User: What surface does this minibinder cover on its target, a STAS/SEC14 domain-containing protein from Anaerolineae?

Target: MPIDIKWLDDLETIFCYKVIFPWSLDDVYNALNQGDVAAEQGNVPVAIVFDVKEAGMIPRSFMTVMRELREHRNPDIQLRVFVGPNRIIRLVYDLANRAFPDLLEGMVIKETIQEAYDYIVENSTGDIGKLTADD

Starting binder: DDEERSRARIEYRGGRVRIEATVPLRDVSRESLADIAELALLAVQPEIDRNPNMEAVIRLREDEDGEELILEIRPRRRDGVLVIIVEVIRR

Modelled complex:
């Protein structure tokens, strides 16, 4: 699946989008809709993780993807973390942050899921569950 | 330190903006180049608005062998439309 969706913790407080190359704008729309359904059936997550370790090359129309992420932004979610961007994704992130500082407001980059988890535990309010086995 | 090393550097000199980054060139695709060019232009939009003949040069350098991919970006205004010419040079 191009974008895999799962909870990272046993209390369902950290929602993860795992992005796997190749992926498309339609895959993003589908993933965001699935996340909305999950949130409507349960609690809004404390944090969202975008695991991009396997995202590969950035597809065309990536600016539309960034705008969709911004428009889908739930203000009740406290933290957003990108995990494992390659240098191309990091370059694009840096340029996007300069071009549209509000688009990436509050986002941070970590290298591993464990580092993202540690950051979320340290910087959020409320009870964060224990990290479950990935995959 | 990895954050500083990965950060794109932007310099303005002589009517030209230069953007430099070190990236693995094997990960650079045609689609990536188009998005990088568009973002670079958006990142420097205030300078382009003030100088319609401003050129941008994006220099992507391979860390180990110094190979470069150079994008020359020339925004031009024609009949009230901004036309962007992108040339790609591999060295």
């Amino acid at each position: 699946m191009p974008i895999d969706i799962k909870w990272l913790d046993d209390l369902e407080t950290i929602f993860c989008y795992k992005v796997i190359f190749p992926w498309s704008l339609d895959d993003v729309y589908n993933a965001l809709n699935q996340g909305d359904v999950a949130a409507e059936q349960g609690n809004v997550p404390v944090a969202i993780v975008f695991d991009v370790k396997e995202a590969g090359m950035i597809p065309r129309s990536f600016m539309t993807v960034m705008r969709e992420l911004r428009e889908h932004r739930n203000p009740d979610i406290q933290l957003r973390v990108f995990v494992g961007p390659n240098r191309i994704i990091r370059l694009v992130y840096d340029l996007a942050n300069r071009a549209f500082p509000d688009l990436l407001e509050g986002m941070v980059i970590k290298e591993t899921i464990q580092e993202a988890y540690d950051y979320i535990v340290e910087n959020s309010t409320g009870d964060i569950g224990k990290l479950t086995a990935d995959d | 330190d990895d954050e500083e090393r990965s950060r794109a550097r932007i310099e303005y000199r002589g009517g030209r903006v230069r953007i430099e980054a070190t990236v693995p060139l094997r990960d650079v695709s045609r689609e990536s180049l188009a998005d990088i060019a568009e973002l670079a232009l958006l990142a420097v939009q205030p300078e382009i608005d003030r100088n319609p003949n401003m050129e941008a040069v994006i220099r992507l350098r391979e860390d180990e062998d110094g190979e470069e991919l150079i994008l020359e970006i020339r925004p031009r205004r024609r009949d009230g439309v901004l036309v962007i010419i992108v040339e790609v040079i591999r060295r």

Reply: It covers a mostly helical, hydrophobic patch, including target Met63, Ile88, Leu91, Val92, Leu95 and Phe100, bordered by arginines. The structures here are computed, and each outcome reflects a prediction about the interface, with no affinity measured. Every step changes the best binder so far, called the template.

User: How does Ile19→Arg/Leu39→Met/Ala40→Val fare?

Reply: Binder Leu39, on the helix, rests against target Met63, Val92, Leu95 and Ala96, while binder Ile19 and Ala40 graze target Leu95. The variant ranks far worse, with no reliable placement on the target. Charge or extra bulk near a hydrophobic surface could be responsible, but the effects cannot be separated.

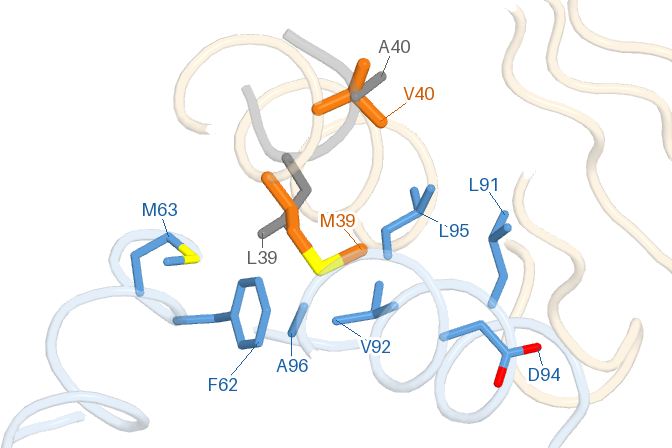
Leu39→Met/Ala40→Val overlaid on the template's pose near target Met63, Val92 and Leu95, with old side chains gray, new ones orange and target residues blue. Only one of the repeated predictions is pictured each time, with dashes for its possible hydrogen bonds; the text counts only contacts that most of the models share.

User: What about Val17→Leu alone?

Reply: Binder Val17, on the second strand, has no lasting target contact. The ranking is essentially unchanged, so the template stays. Leucine makes no steady contact either, which may explain why. Elsewhere, binder Arg7 settles against the like-charged target Arg90, and binder Glu31 leaves target Arg60.

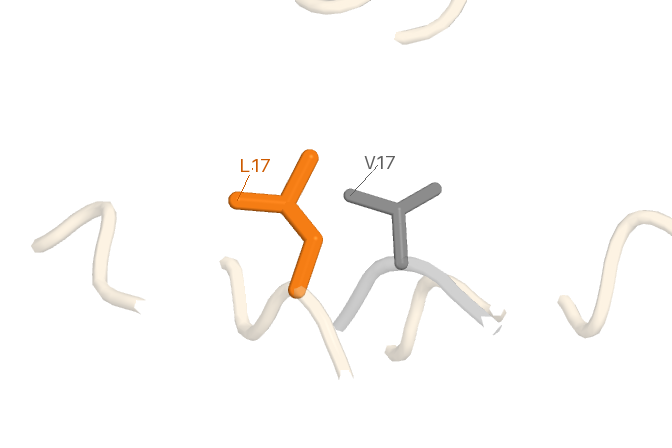
Val17→Leu, with no target residue near enough to draw.

User: And Pro24→Arg/Glu31→Val/Leu39→Ala?

Reply: Binder Pro24, in a loop, meets target Arg87; on the binder's helix, Glu31 meets target Arg60 and Leu39 covers the hydrophobic patch. This step ranks much worse and yields no dependable complex. Alanine may leave a cavity, and the new arginine may repel target Arg87.

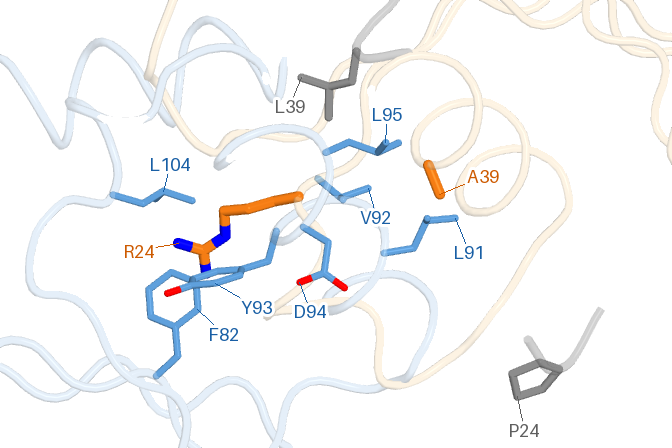
Pro24→Arg/Leu39→Ala overlaid on the template's pose, with target Leu91, Val92 and Leu95.

User: What does Asp27→Asn/Leu42→Val/Leu60→Val do?

Reply: The binder's loop residue Asp27 touches target Ile88, its helical Leu42 lies against target Phe100, and its third-strand Leu60 brushes target Leu91. The result ranks worse, and its docking is uncertain. Shortening both leucines plausibly loosens the hydrophobic packing.

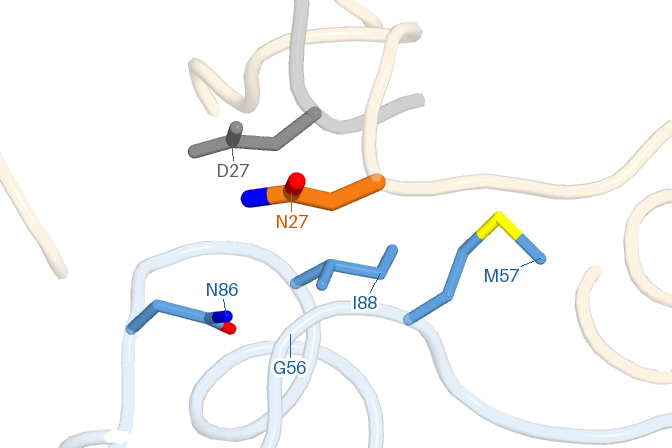
Asp27→Asn beside target Met57, Asn86 and Ile88.

User: How about Arg7→Ile/Asp35→Glu/Leu39→Asn?

Reply: Binder Arg7, in a loop, grazes target Asp94, and binder Asp35, on the helix, skims target Pro59 through Phe62. Binder Leu39 sits on the hydrophobic patch. Together the changes rank far worse, leaving no trustworthy pose. One likely cost is placing polar asparagine among side chains that cannot satisfy its hydrogen bonds.

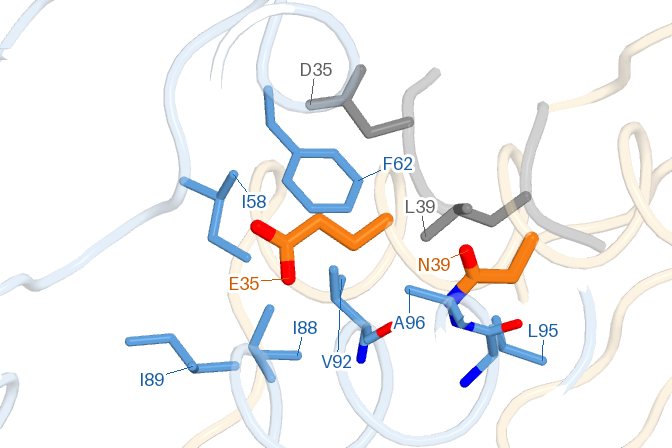
Asp35→Glu/Leu39→Asn overlaid on the template's pose, with target Ile58, Phe62, Val92 and Leu95.

User: What happens with Ile10→Glu/Thr22→Trp?

Reply: Binder Ile10, on the first strand, lies along target Arg98, and binder Thr22, on the second, just reaches target Arg87. The pair ranks worse, without a clear binding arrangement. Glutamate could pair with arginine in principle, but nonpolar contact may matter more here, or tryptophan may be too bulky.

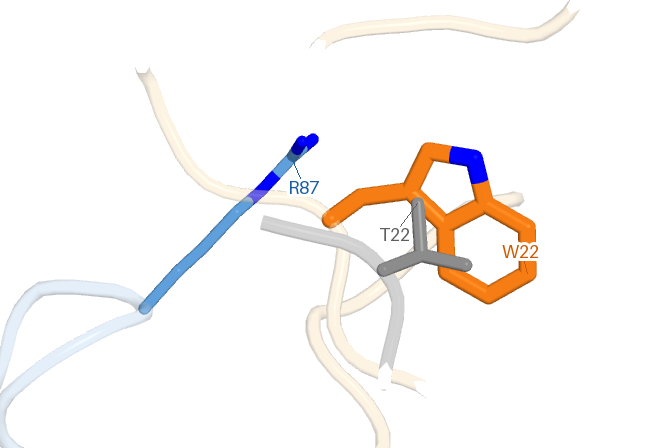
Thr22→Trp beside target Arg87.

User: And Leu39→Phe by itself?

Reply: The binder's leucine contacts target Met63, Val92, Leu95 and Ala96. Phenylalanine ranks worse, and the binder cannot be placed with confidence. This isolated change suggests that hydrophobicity is not enough: a larger, flat ring seems to fit less well than branched leucine.

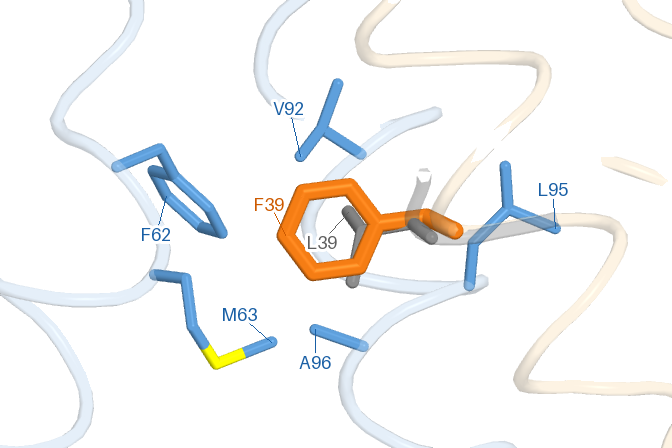
Leu39→Phe among target Phe62, Met63, Val92, Leu95 and Ala96.

User: What comes of Glu31→Arg/Leu39→Glu/Leu42→Phe?

Reply: These binder helix residues touch target Arg60, the hydrophobic patch and target Phe100, respectively. The combination ranks far worse, so the starting design remains the template. No reliable contacts emerge, though burying a carboxylate and bringing two arginines together are both plausible penalties.

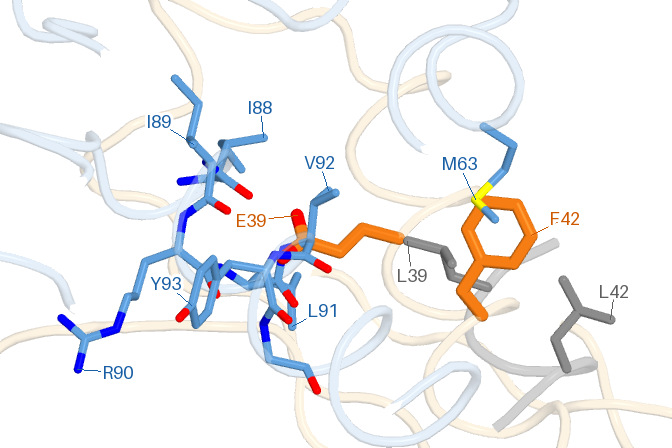
Leu39→Glu/Leu42→Phe overlaid on the template's pose, with target Met63, Leu91 and Val92.

User: How does Asp27→Glu/Asp35→Ile compare?

Reply: Binder Asp27 rests on target Ile88, while binder Asp35 only skirts target Pro59 through Phe62. This design ranks better, and both changes enter the template. Binder Ile35 nestles against target Ile58, Phe62 and Val92, and binder Ile36 gains target Leu95. Binder Glu27 hardly reaches target Ile88, so the wider hydrophobic contact is the likelier explanation, although neither change is tested alone.

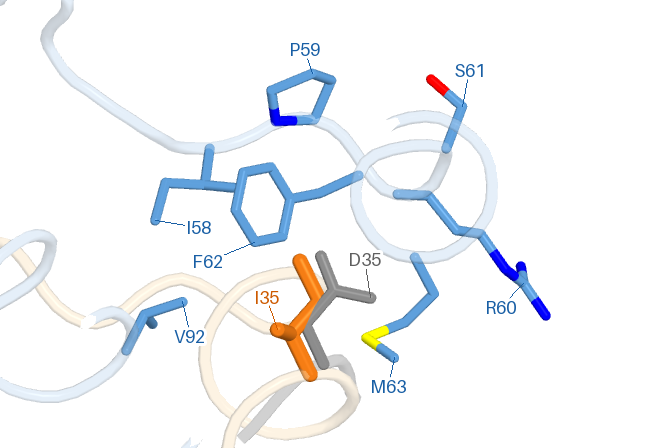
Asp35→Ile among target Ile58, Phe62 and Val92.

User: What about Ala8→Pro?

Reply: Binder Ala8, in a loop, makes a backbone hydrogen bond to target Asp94. Proline ranks better and is carried forward. Its ring presses against target Leu91, Asp94 and Leu95, while binder Ser6 loses contact with target Arg90. Added packing, perhaps with a stiffer loop, appears to outweigh the lost hydrogen bond.

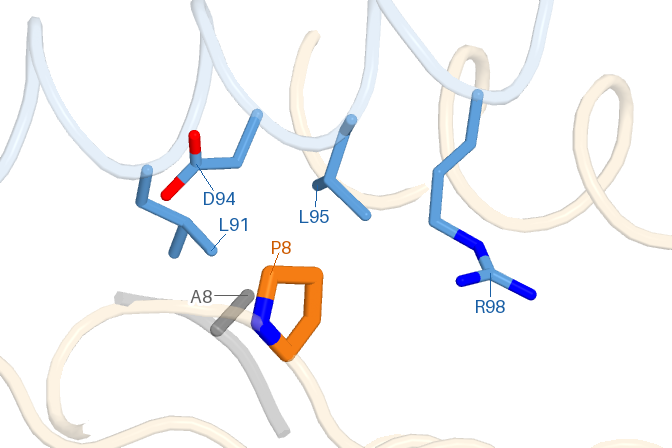
Ala8→Pro beside target Leu91, Asp94, Leu95 and Arg98.

User: And Tyr12→Gln/Val17→Leu/Ser32→Ala?

Reply: The binder's strand residues Tyr12 and Val17 have no persistent target contact, and its helical Ser32 grazes target Ile88. The step ranks better, so the template takes all three changes. Binder Gln12 and Leu17 lightly touch target Arg98, and binder Ala32 still grazes target Ile88. Target Leu95 gains binder Ile19 and loses binder Pro8, while binder Val28 meets target Ile88. A subtle reseating may explain the gain; Val17→Leu alone makes little difference in the starting design.

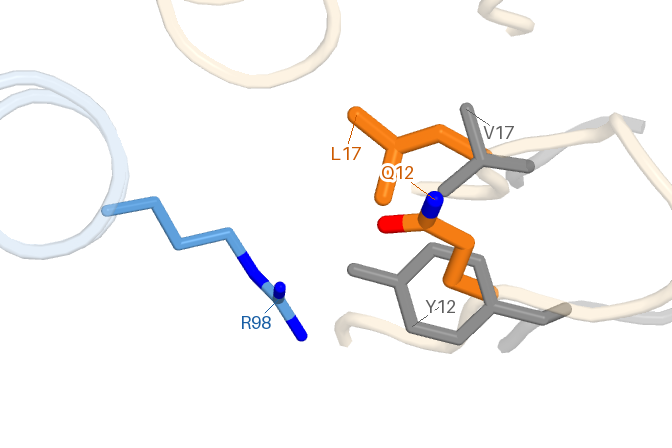
Tyr12→Gln/Val17→Leu near target Arg98, with the old binder overlaid on the new pose.

User: What does Leu17→Phe/Glu31→Lys do?

Reply: Binder Leu17 brushes target Arg98, and binder Glu31 lies against target Arg60. The variant ranks much worse and has no convincing pose. Reversing the charge beside that arginine could cause repulsion, though the larger phenylalanine may also interfere.

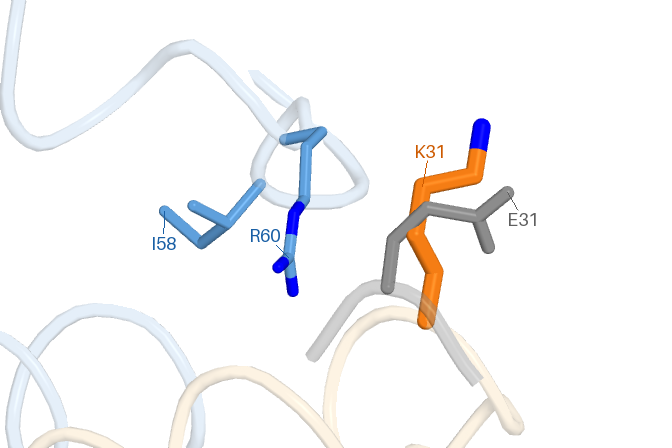
Glu31→Lys beside target Ile58 and Arg60.

User: How about Ser29→Thr/Arg30→Pro/Leu41→Ala?

Reply: In the binder, Ser29 lies in the loop before the helix, and Arg30 and Leu41 lie on the helix; none steadily touches the target. This set ranks better and becomes the template. Binder Thr29 now contacts target Met57, while the other two stay off the interface. Binder Ser6 and Val28 let go of target Arg87 and Ile88, respectively. Threonine's methyl group may suit the methionine, and proline may steady the start of the helix, but their shares are unknown.

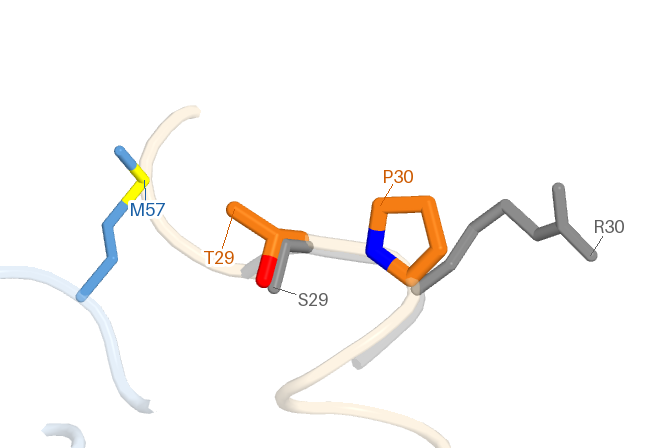
Ser29→Thr/Arg30→Pro near target Met57.

User: What happens with Gln12→Arg/Ala32→Leu/Ala43→Val?

Reply: In this template, binder Gln12 hydrogen-bonds to target Arg98, binder Ala32 skims target Ile88, and the binder's helical Ala43 sits against target Arg98 and Ala99. The changes rank far worse. Binder Arg12 holds no steady contact, binder Leu32 leans on target Ile88, and binder Val43 keeps alanine's partners, while binder Ile35 loses target Val92. The missing hydrogen bond may hurt, and larger side chains may wedge the helix away.

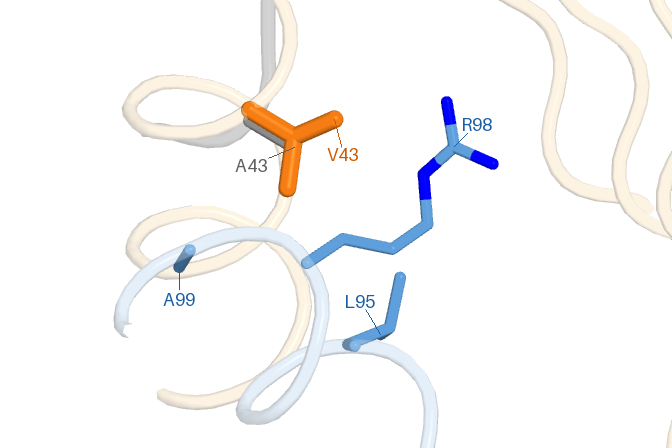
Ala43→Val beside target Leu95, Arg98 and Ala99.

User: And Glu4→Lys/Arg7→Lys/Leu17→His?

Reply: The binder's loop residue Glu4 has no regular target partner, its Arg7 lies against target Arg90 despite their like charges, and its Leu17 grazes target Arg98. Here the design ranks much worse. None of the new side chains keeps a target contact, although binder Glu68 gains a salt bridge to target Arg87. Extra positive charge may be unwelcome near this arginine-rich surface, but the contacts do not explain so large a drop.

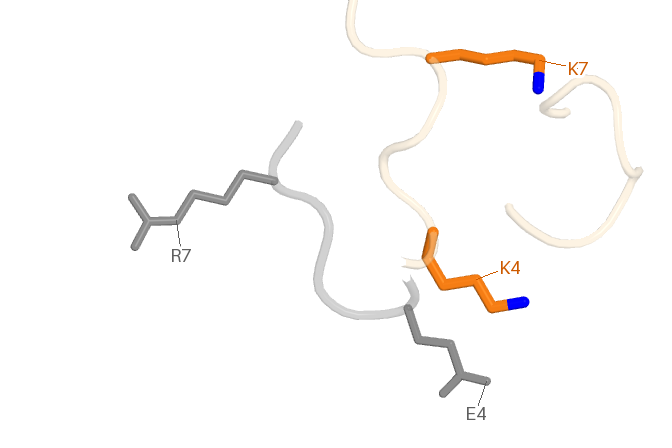
Glu4→Lys/Arg7→Lys, with the old binder overlaid on the new pose and no target residue near enough to draw.

User: How does Leu17→Arg/Leu39→Met fare?

Reply: Binder Leu17 just reaches target Arg98, and binder Leu39 now contacts target Met63, Leu95, Ala96 and Phe100. The pair ranks far worse, so the template stands. With the pose uncertain, the reasons are tentative: arginine may repel target Arg98, and flexible methionine may fit less snugly than leucine.

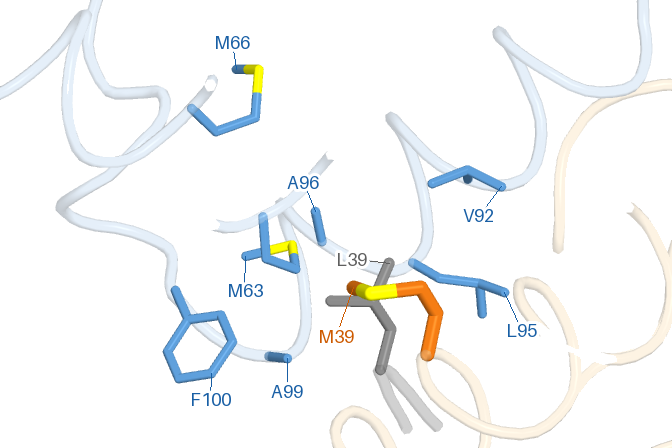
Leu39→Met among target Met63, Leu95, Ala96 and Phe100.

User: Which design is best overall, and what does this target want from a binder?

Reply: The best design is: DDEERSRPRIEQRGGRLRIEATVPLREVTPEALAIIAELAALAVQPEIDRNPNMEAVIRLREDEDGEELILEIRPRRRDGVLVIIVEVIRR

It carries Ala8→Pro/Tyr12→Gln/Val17→Leu/Asp27→Glu/Ser29→Thr/Arg30→Pro/Ser32→Ala/Asp35→Ile/Leu41→Ala and ranks far better than the start, with a confidently predicted interface.

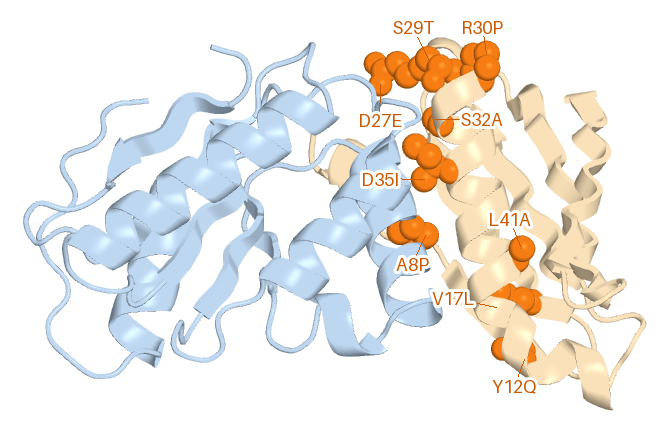
The final complex, with the target pale blue, the binder pale orange and side chains that differ from the start as orange spheres.

The predictions favor branched hydrophobic side chains along the binder's helix. Binder Ile35 covers target Ile58, Phe62 and Val92; binder Ile36 covers target Leu91 and Leu95; and binder Leu39 spans target Met63, Leu95, Ala96 and Phe100, the last shared with binder Leu42. The binder's Pro8, Ile19, Ala21, Val23, Pro24 and Thr29 extend this packing from the strands and loops.

At the rim, they favor partners suited to arginine. Target Arg98 takes a hydrogen bond from binder Gln12 and nonpolar contact from binder Ile10 and Ala43. Binder Glu31 lies against target Arg60, and binder Glu38 forms a salt bridge with target Arg67.

The clearest thing to avoid is replacing binder Leu39: every variant lacking it ranks worse, though only phenylalanine is tested alone. With less certainty, since these changes come in groups, the predictions also disfavor added positive charge near the target's arginines, replacing binder Glu31 or Leu42, and enlarging binder Ala32 and Ala43.